# Shaping a minibinder against a winged helix-turn-helix regulator

A phenylalanine projecting from a helix marks this binding site, amid nonpolar side chains bordered by arginines. The target is a winged helix-turn-helix transcriptional regulator from Actinomycetes.

Target sequence: MSPSLSAEDYTGLLEFRDSVRRFLHWSEQLALASGVTPAQHQLLLAIRGHASGPPTIGEVAGHLLLRHHSVVGLVDRAEHAGLLERRVDPGDGRVVRLQLTPTGLRRLEALAAAHLEEIEGPGPHLRPVRDALGGRAKLRG

Starting binder, 66 residues in three helices: SSIWDVFRDAIIRMLELAEKSADDMFDAAWEYGRKEGDTDEEIEDLIRFLLIVHDTLRIRRGEHNQ

In silico complex, binder last:
Amino acid sequence: MSPSLSAEDYTGLLEFRDSVRRFLHWSEQLALASGVTPAQHQLLLAIRGHASGPPTIGEVAGHLLLRHHSVVGLVDRAEHAGLLERRVDPGDGRVVRLQLTPTGLRRLEALAAAHLEEIEGPGPHLRPVRDALGGRAKLRG
Amino acid sequence: SSIWDVFRDAIIRMLELAEKSADDMFDAAWEYGRKEGDTDEEIEDLIRFLLIVHDTLRIRRGEHNQ
């Protein structure tokens, strides 16, 4: 492993991190325009991406590096908005798991479709991802 | 091989793991960030980015009903 960064290494890392920040900012604005707060968007993504089925609040908090009480408030607001529901684990009545409603899933899929248009178009927000993949994913530019 | 190439390969690796499971992607992102000395905020930004990309690419493959 090289112990030091060249000027080119440092520039490349900064450019990538700047591009991630710009992409996230754009994505947050897209979510707001679609009636979903950025926090709700991230919550829905964490729930859908959980491989072992509906996650607990603790598991979501761990994935998002959020304090448990912050996730509780976010879940409350998302549930009142009809995007998710709490479900008691059938094998342990003390465990509560989070499941997307059909509305929550539809909202998440609409946002994914909008993001796909950015990925497949000439948008500048995803150039670093396209370059990082080196053409393996055949991203359009 | 530059540090940029190593970082790029790590990102590709995390995205390939995400095709199987977001949990594997989470683990890889935390392991990579801790090894590189990233702050919690930097790792969190990476995870947010990877989650969005993972979910978006799922639609491209036609897996939107999962």

No binder here was made or tested, and all structures and outcomes were computed. Each variant was built from, and compared with, the best design so far.

## 1. Ile12Pro + Trp30Tyr + Thr56Ile + Arg58Lys

Binder Ile12 grazed target Ala132, and Trp30 rested on target Leu65. Thr56 met target His115, Leu116 and Ile119, while Arg58 lay near the like charge of target Arg48. The prediction classed this variant as strongly affinity-reducing. No reliable complex emerged. Proline may have disrupted helix 1, but its effect was not isolated.

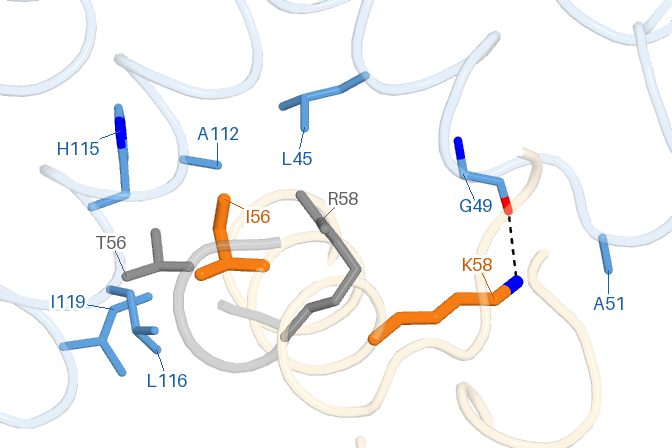
Thr56Ile and Arg58Lys near target Gly49, His115 and Leu116, with old side chains gray, new ones orange and target residues blue. Dashes in these pictures mark polar contacts in a single prediction; the text counts only contacts that most of the models share.

## 2. Asp40Gln

Binder Asp40, in helix 3, leaned on target Leu65. The sequence containing Asp40Gln was predicted to bind far more loosely. Its placement was uncertain, so contacts could not explain the loss. Aspartate often stabilizes the beginning of a helix, which may have mattered here.

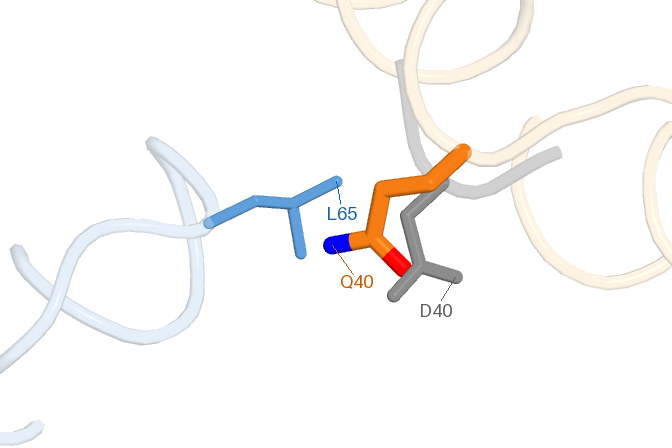
Asp40Gln beside target Leu65.

## 3. Ile12Met

Ile12, in binder helix 1, only brushed target Ala132. With methionine there, predicted binding stayed put, and the substitution was not kept. The longer side chain reached target Leu133 and Arg136, perhaps gaining too little to repay its lost flexibility.

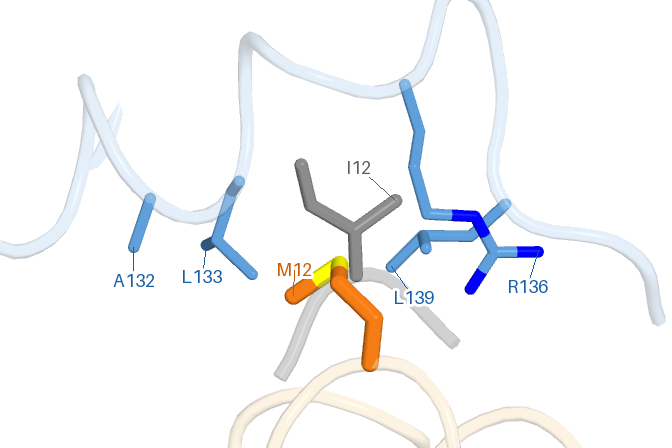
Ile12Met near target Ala132, Leu133 and Arg136.

## 4. Asp38Tyr + Asp40Trp + Arg48Glu + Phe49Tyr

Binder Asp38 formed a salt bridge with target Arg17. In binder helix 3, Asp40 touched target Leu65, Arg48 met target Gln42, and Phe49 sat against target Val20, Phe23 and Val129. The variant was expected to lose much of its affinity. It had no dependable bound arrangement, and the loss could not be assigned to any one substitution.

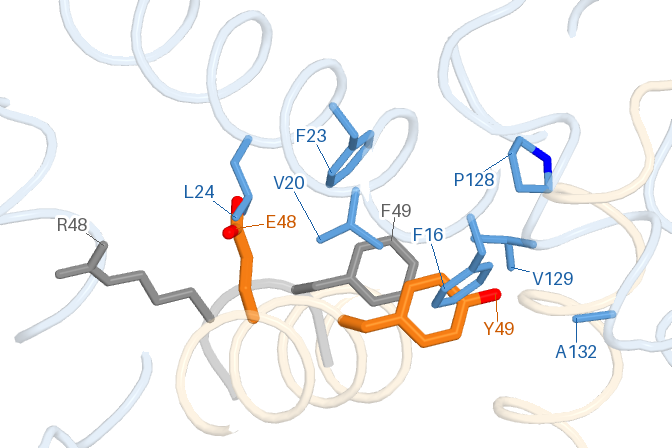
Phe49Tyr and Arg48Glu, overlaid on the earlier pose, near target Val20, Phe23 and Leu24.

## 5. Asp38Phe

Asp38, in the binder loop before helix 3, paired with target Arg17. With Asp38Phe included, the binder was predicted to outbind the starting design, and it became the best design so far.

The ring lay against target Arg17, which binder Glu42 now also touched. Binder Ile3 lost target Leu5, and Thr56 lost target Ile119. Removing the loop's negative charge may have freed the arginine to engage Glu42, making the original salt bridge dispensable.

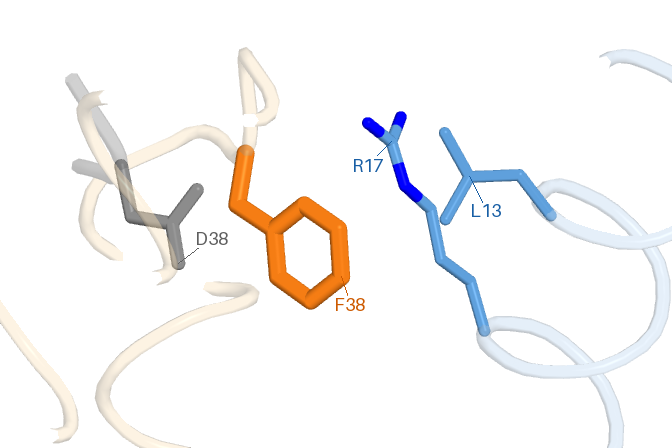
Asp38Phe beside target Leu13 and Arg17.

## 6. Glu36Gln + Phe49Tyr + Leu51Lys + Leu57Tyr

Binder Glu36 made a backbone hydrogen bond to target Arg17, and Phe49 nestled among target Val20, Phe23, Leu126 and Val129. Leu51 touched target Leu45, and Leu57 met target Arg136. Relative to the best design so far, computed binding deteriorated sharply.

Gln36 lost the hydrogen bond, Tyr49 lost target Leu126, and Lys51 turned to target His63. Tyr57 gained packing and a hydrogen bond at target Glu120, among other contacts. Polar groups at the formerly nonpolar positions 49 and 51 plausibly outweighed those gains.

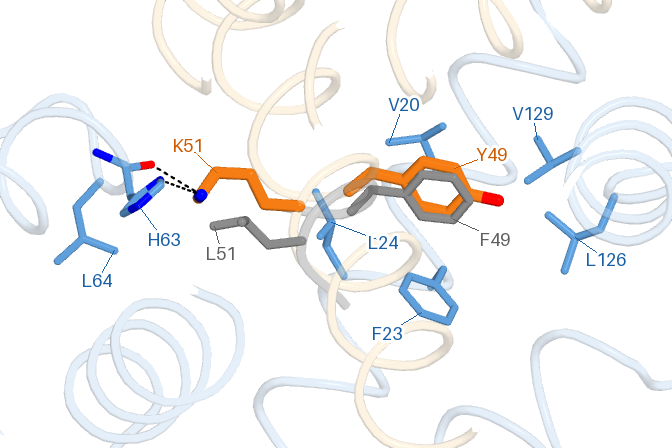
Phe49Tyr and Leu51Lys near target Val20, Phe23 and His63.

## 7. Leu15Phe

Leu15, in binder helix 1, lay against target Arg136. This substitution was predicted to be affinity-reducing. Phe15 found no lasting partner, and the binder shifted, bringing its Arg48 into a salt bridge with target Glu28. The rigid ring may have fitted poorly in the leucine's space.

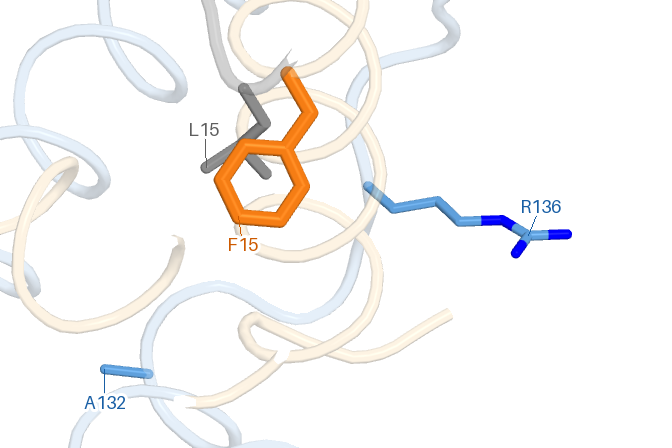
Leu15Phe near target Ala132 and Arg136.

## 8. Phe49Glu

Phe49, midway along binder helix 3, contacted target Val20, Phe23, Leu126 and Val129. The sequence containing Phe49Glu bound far more loosely in the prediction. No convincing complex formed, probably because burying a carboxylate among hydrocarbons strips away its water without supplying a polar partner.

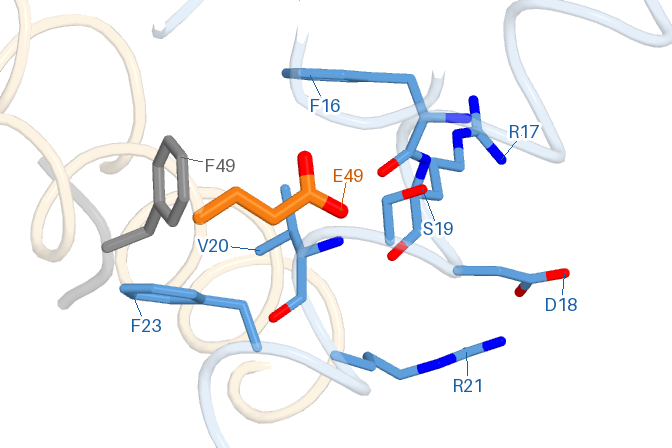
Phe49Glu, overlaid on the earlier pose, near target Phe16, Val20 and Phe23.

## 9. Arg8Phe + Leu15Glu + Glu42Asp + Arg60Leu

Binder Arg8 had no consistent partner, Leu15 touched target Arg136, Glu42 formed a salt bridge with target Arg17, and Arg60 rested on target Leu116. With these substitutions, predicted binding went down steeply. The binder could not be placed reliably. Shortening Glu42 might have strained its salt bridge, but the cause remained unresolved.

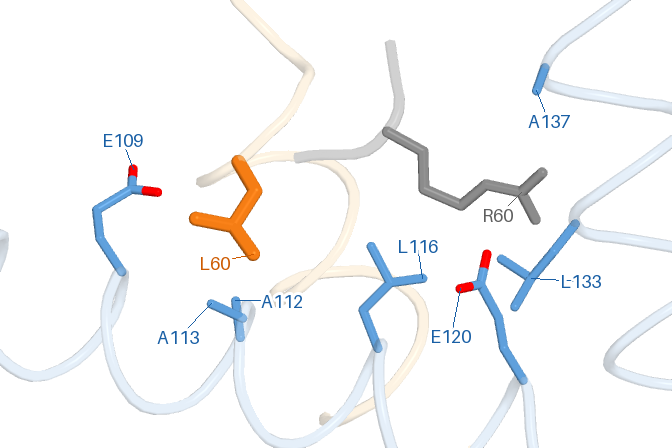
Arg60Leu, overlaid on the earlier pose, near target Leu116 and Glu120.

## 10. Leu51Phe

Leu51, in binder helix 3, touched target Leu45. The variant was expected to keep about the same affinity and was set aside. Phe51 held that contact and added target His63, suggesting room for a larger nonpolar group but little reward.

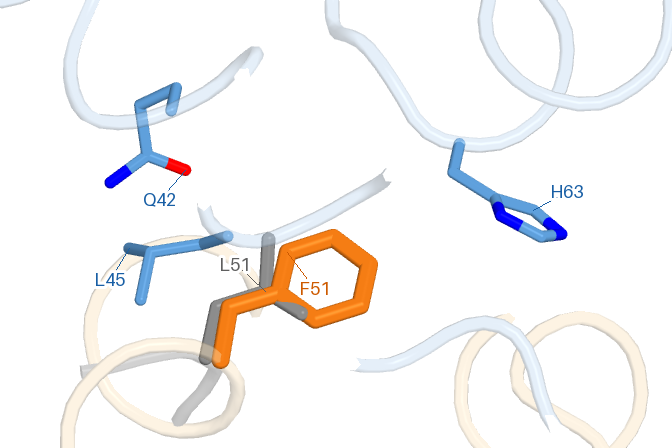
Leu51Phe beside target Gln42, Leu45 and His63.

## 11. Val53Lys

Val53, in binder helix 3, sat against target Leu133. With Val53Lys included, the binder was predicted to underperform the best design so far. Lysine instead hydrogen-bonded to the backbone of target Leu139, and the binder moved. Its charged tip probably had to escape the nonpolar surroundings that suited valine.

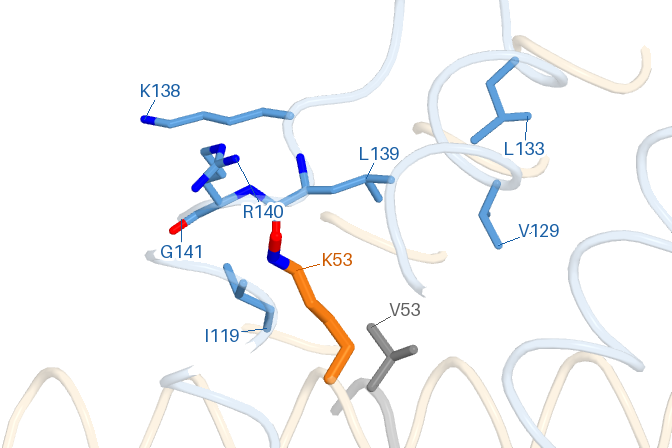
Val53Lys near target Ile119, Leu133 and Leu139.

## 12. Trp4Glu

Trp4, early in binder helix 1, covered target Phe16 and Pro128. Modelled binding persisted essentially unchanged, and tryptophan was retained. Glu4 sat near the like charge of target Glu15, but new helix 3 contacts with target Leu45, Gly49 and Ile119 may have compensated.

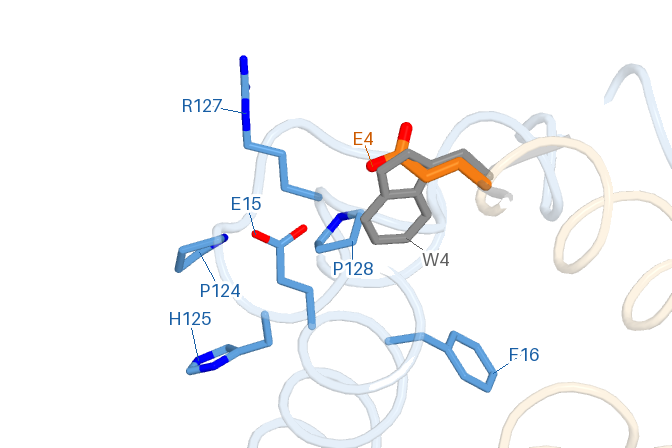
Trp4Glu near target Glu15, Phe16 and Pro128.

## 13. Glu16Tyr + Ala22Ile + Arg60Ala + Asn65Arg

Binder Glu16 skimmed target Arg136 and Arg140, and Ala22 touched target His63. Arg60 met target Leu116, while Asn65 grazed target Arg48. The combination was predicted to be affinity-neutral and was not adopted.

Ile22 added target Gly49, Ala60 still reached target Leu116, and neither Tyr16 nor Arg65 held a contact. These positions seemed tolerant, although opposing effects could have cancelled.

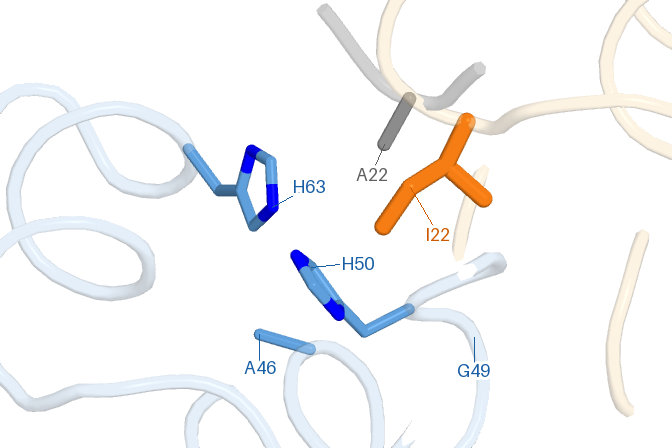
Ala22Ile beside target Gly49 and His63.

## 14. Asn65Arg

Asn65, in the binder's tail, lightly touched target Arg48. The sequence containing Asn65Arg alone was predicted to bind about as tightly, so asparagine stayed. The arginine had no regular partner and presumably faced solvent.

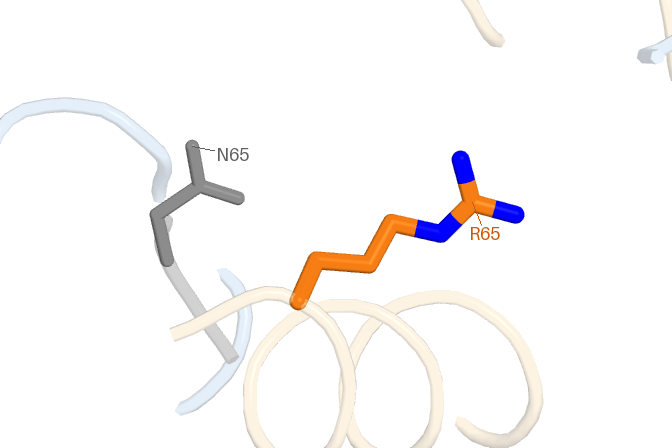
Asn65Arg, with the old binder overlaid on the new pose and no target residue close enough to draw.

## 15. Ile52His

Ile52, in binder helix 3, fitted against target Phe23, Leu45 and His115. With histidine there, predicted binding fell greatly. His52 kept the same neighbors, although binder Ile11 lost target Phe16. A polar, flat ring was probably a poor replacement for a branched hydrocarbon: the same neighbors need not mean an equally favorable interaction.

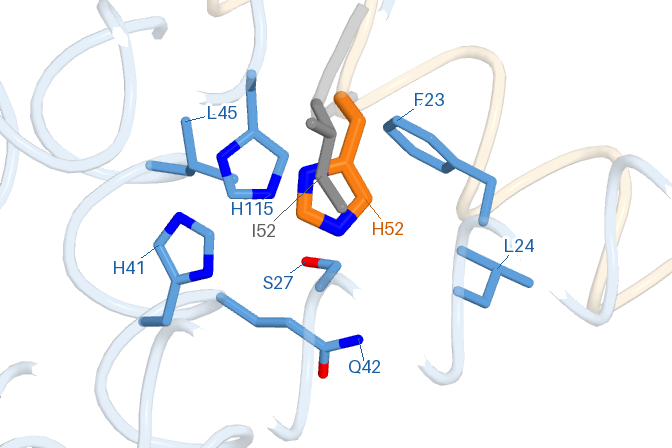
Ile52His among target Phe23, Leu45 and His115.

## 16. Phe7Ile

Phe7, in binder helix 1, pressed on target Gly12, Leu13 and Phe16. The variant was predicted to gain substantial affinity and became the best design so far.

Ile7 kept target Leu13 and Phe16 but released Gly12. Binder Trp4 gained target Val129, Thr56 regained target Ile119, and Leu57 reached target Glu120. The smaller side chain may have let helices 1 and 3 settle more snugly.

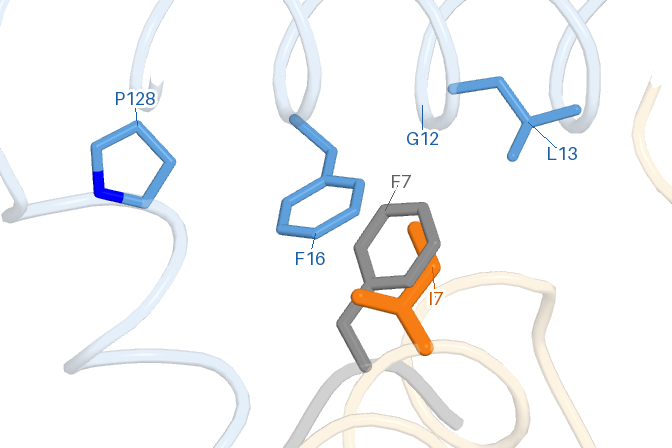
Phe7Ile beside target Gly12, Leu13 and Phe16.

## 17. Phe26Ala + Glu36Tyr + Phe38Gln + Arg58Lys

In binder helix 2, Phe26 touched target Leu65 and Glu36 met target Leu13. Phe38 now lay on target Leu13 and Phe16, while Arg58 hydrogen-bonded to the backbone of target Gly49. With this set included, the binder was predicted to outbind the best design so far, and all four substitutions were carried forward.

Tyr36 spanned target Leu5 and Leu13, and Lys58 preserved the hydrogen bond. Ala26 only skimmed target Leu65, as Gln38 did target Arg17. Tyrosine may have taken over the packing surrendered at position 38, but no substitution could be credited individually.

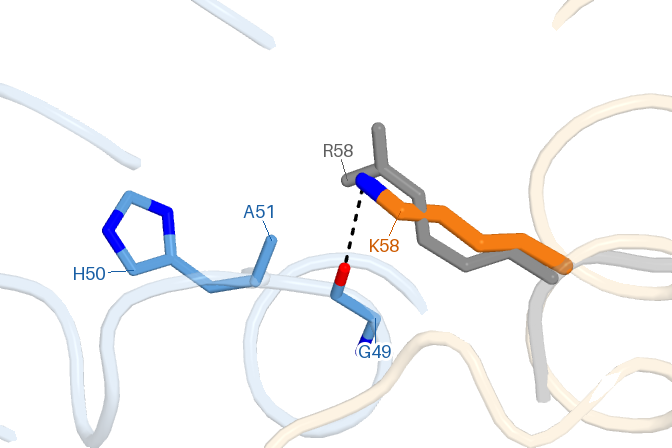
Arg58Lys beside target Gly49, His50 and Ala51.

## 18. Arg8Trp

Arg8, in binder helix 1, touched target Ala132 and Leu133, close to the positive charge of target Arg136. Computed binding remained about level, and the substitution was not kept. Trp8 lay against target Leu133 and Arg136. Any relief of repulsion may have been offset elsewhere, as binder His64 lost its hydrogen bond to target Arg48.

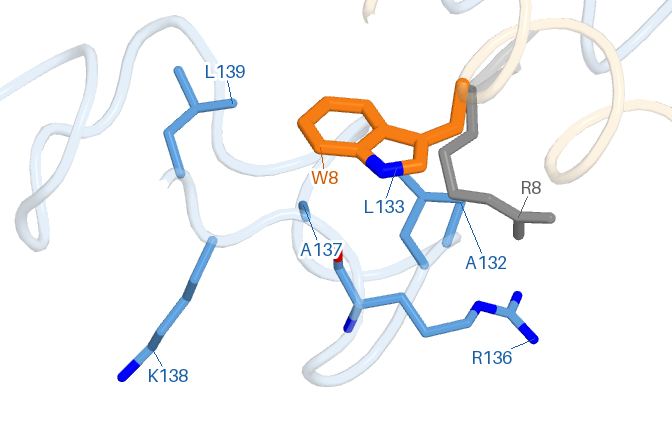
Arg8Trp near target Ala132, Leu133 and Arg136.

## What this target wants from a binder

Variant 17 was the best overall, with predicted binding far better than the start. It carried Phe7Ile + Phe26Ala + Glu36Tyr + Asp38Gln + Arg58Lys.

Final sequence: SSIWDVIRDAIIRMLELAEKSADDMADAAWEYGRKYGQTDEEIEDLIRFLLIVHDTLKIRRGEHNQ

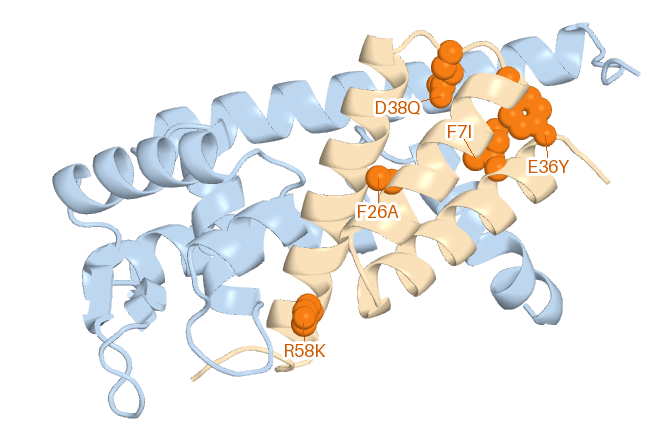
The final complex, with the target pale blue, the binder pale orange and side chains that differ from the start as orange spheres.

The predictions favored a nonpolar center on binder helix 3, with Phe49 against target Val20 and Phe23, Ile52 against target Phe23, and Val53 alongside. Facing target Leu13 and Phe16, they preferred isoleucine to phenylalanine at binder position 7. They also favored an uncharged residue at 38, with an aromatic ring there or at 36, although Tyr36 was assessed only in combination.

Around that center, the final model paired binder Glu42 with target Arg17, Asp9 with target Arg136, and Lys58 with the backbone of target Gly49. None of these pairings was examined alone. Binder positions 4, 8, 12, 51 and 65 each tolerated a single substitution without predicted gain.

The predictions disfavored polar or charged side chains at binder positions 49, 52 and 53, phenylalanine at 15, and glutamine in place of Asp40. Added contacts alone were a poor guide, and matching each side chain's size and polarity to its surroundings appeared to matter more.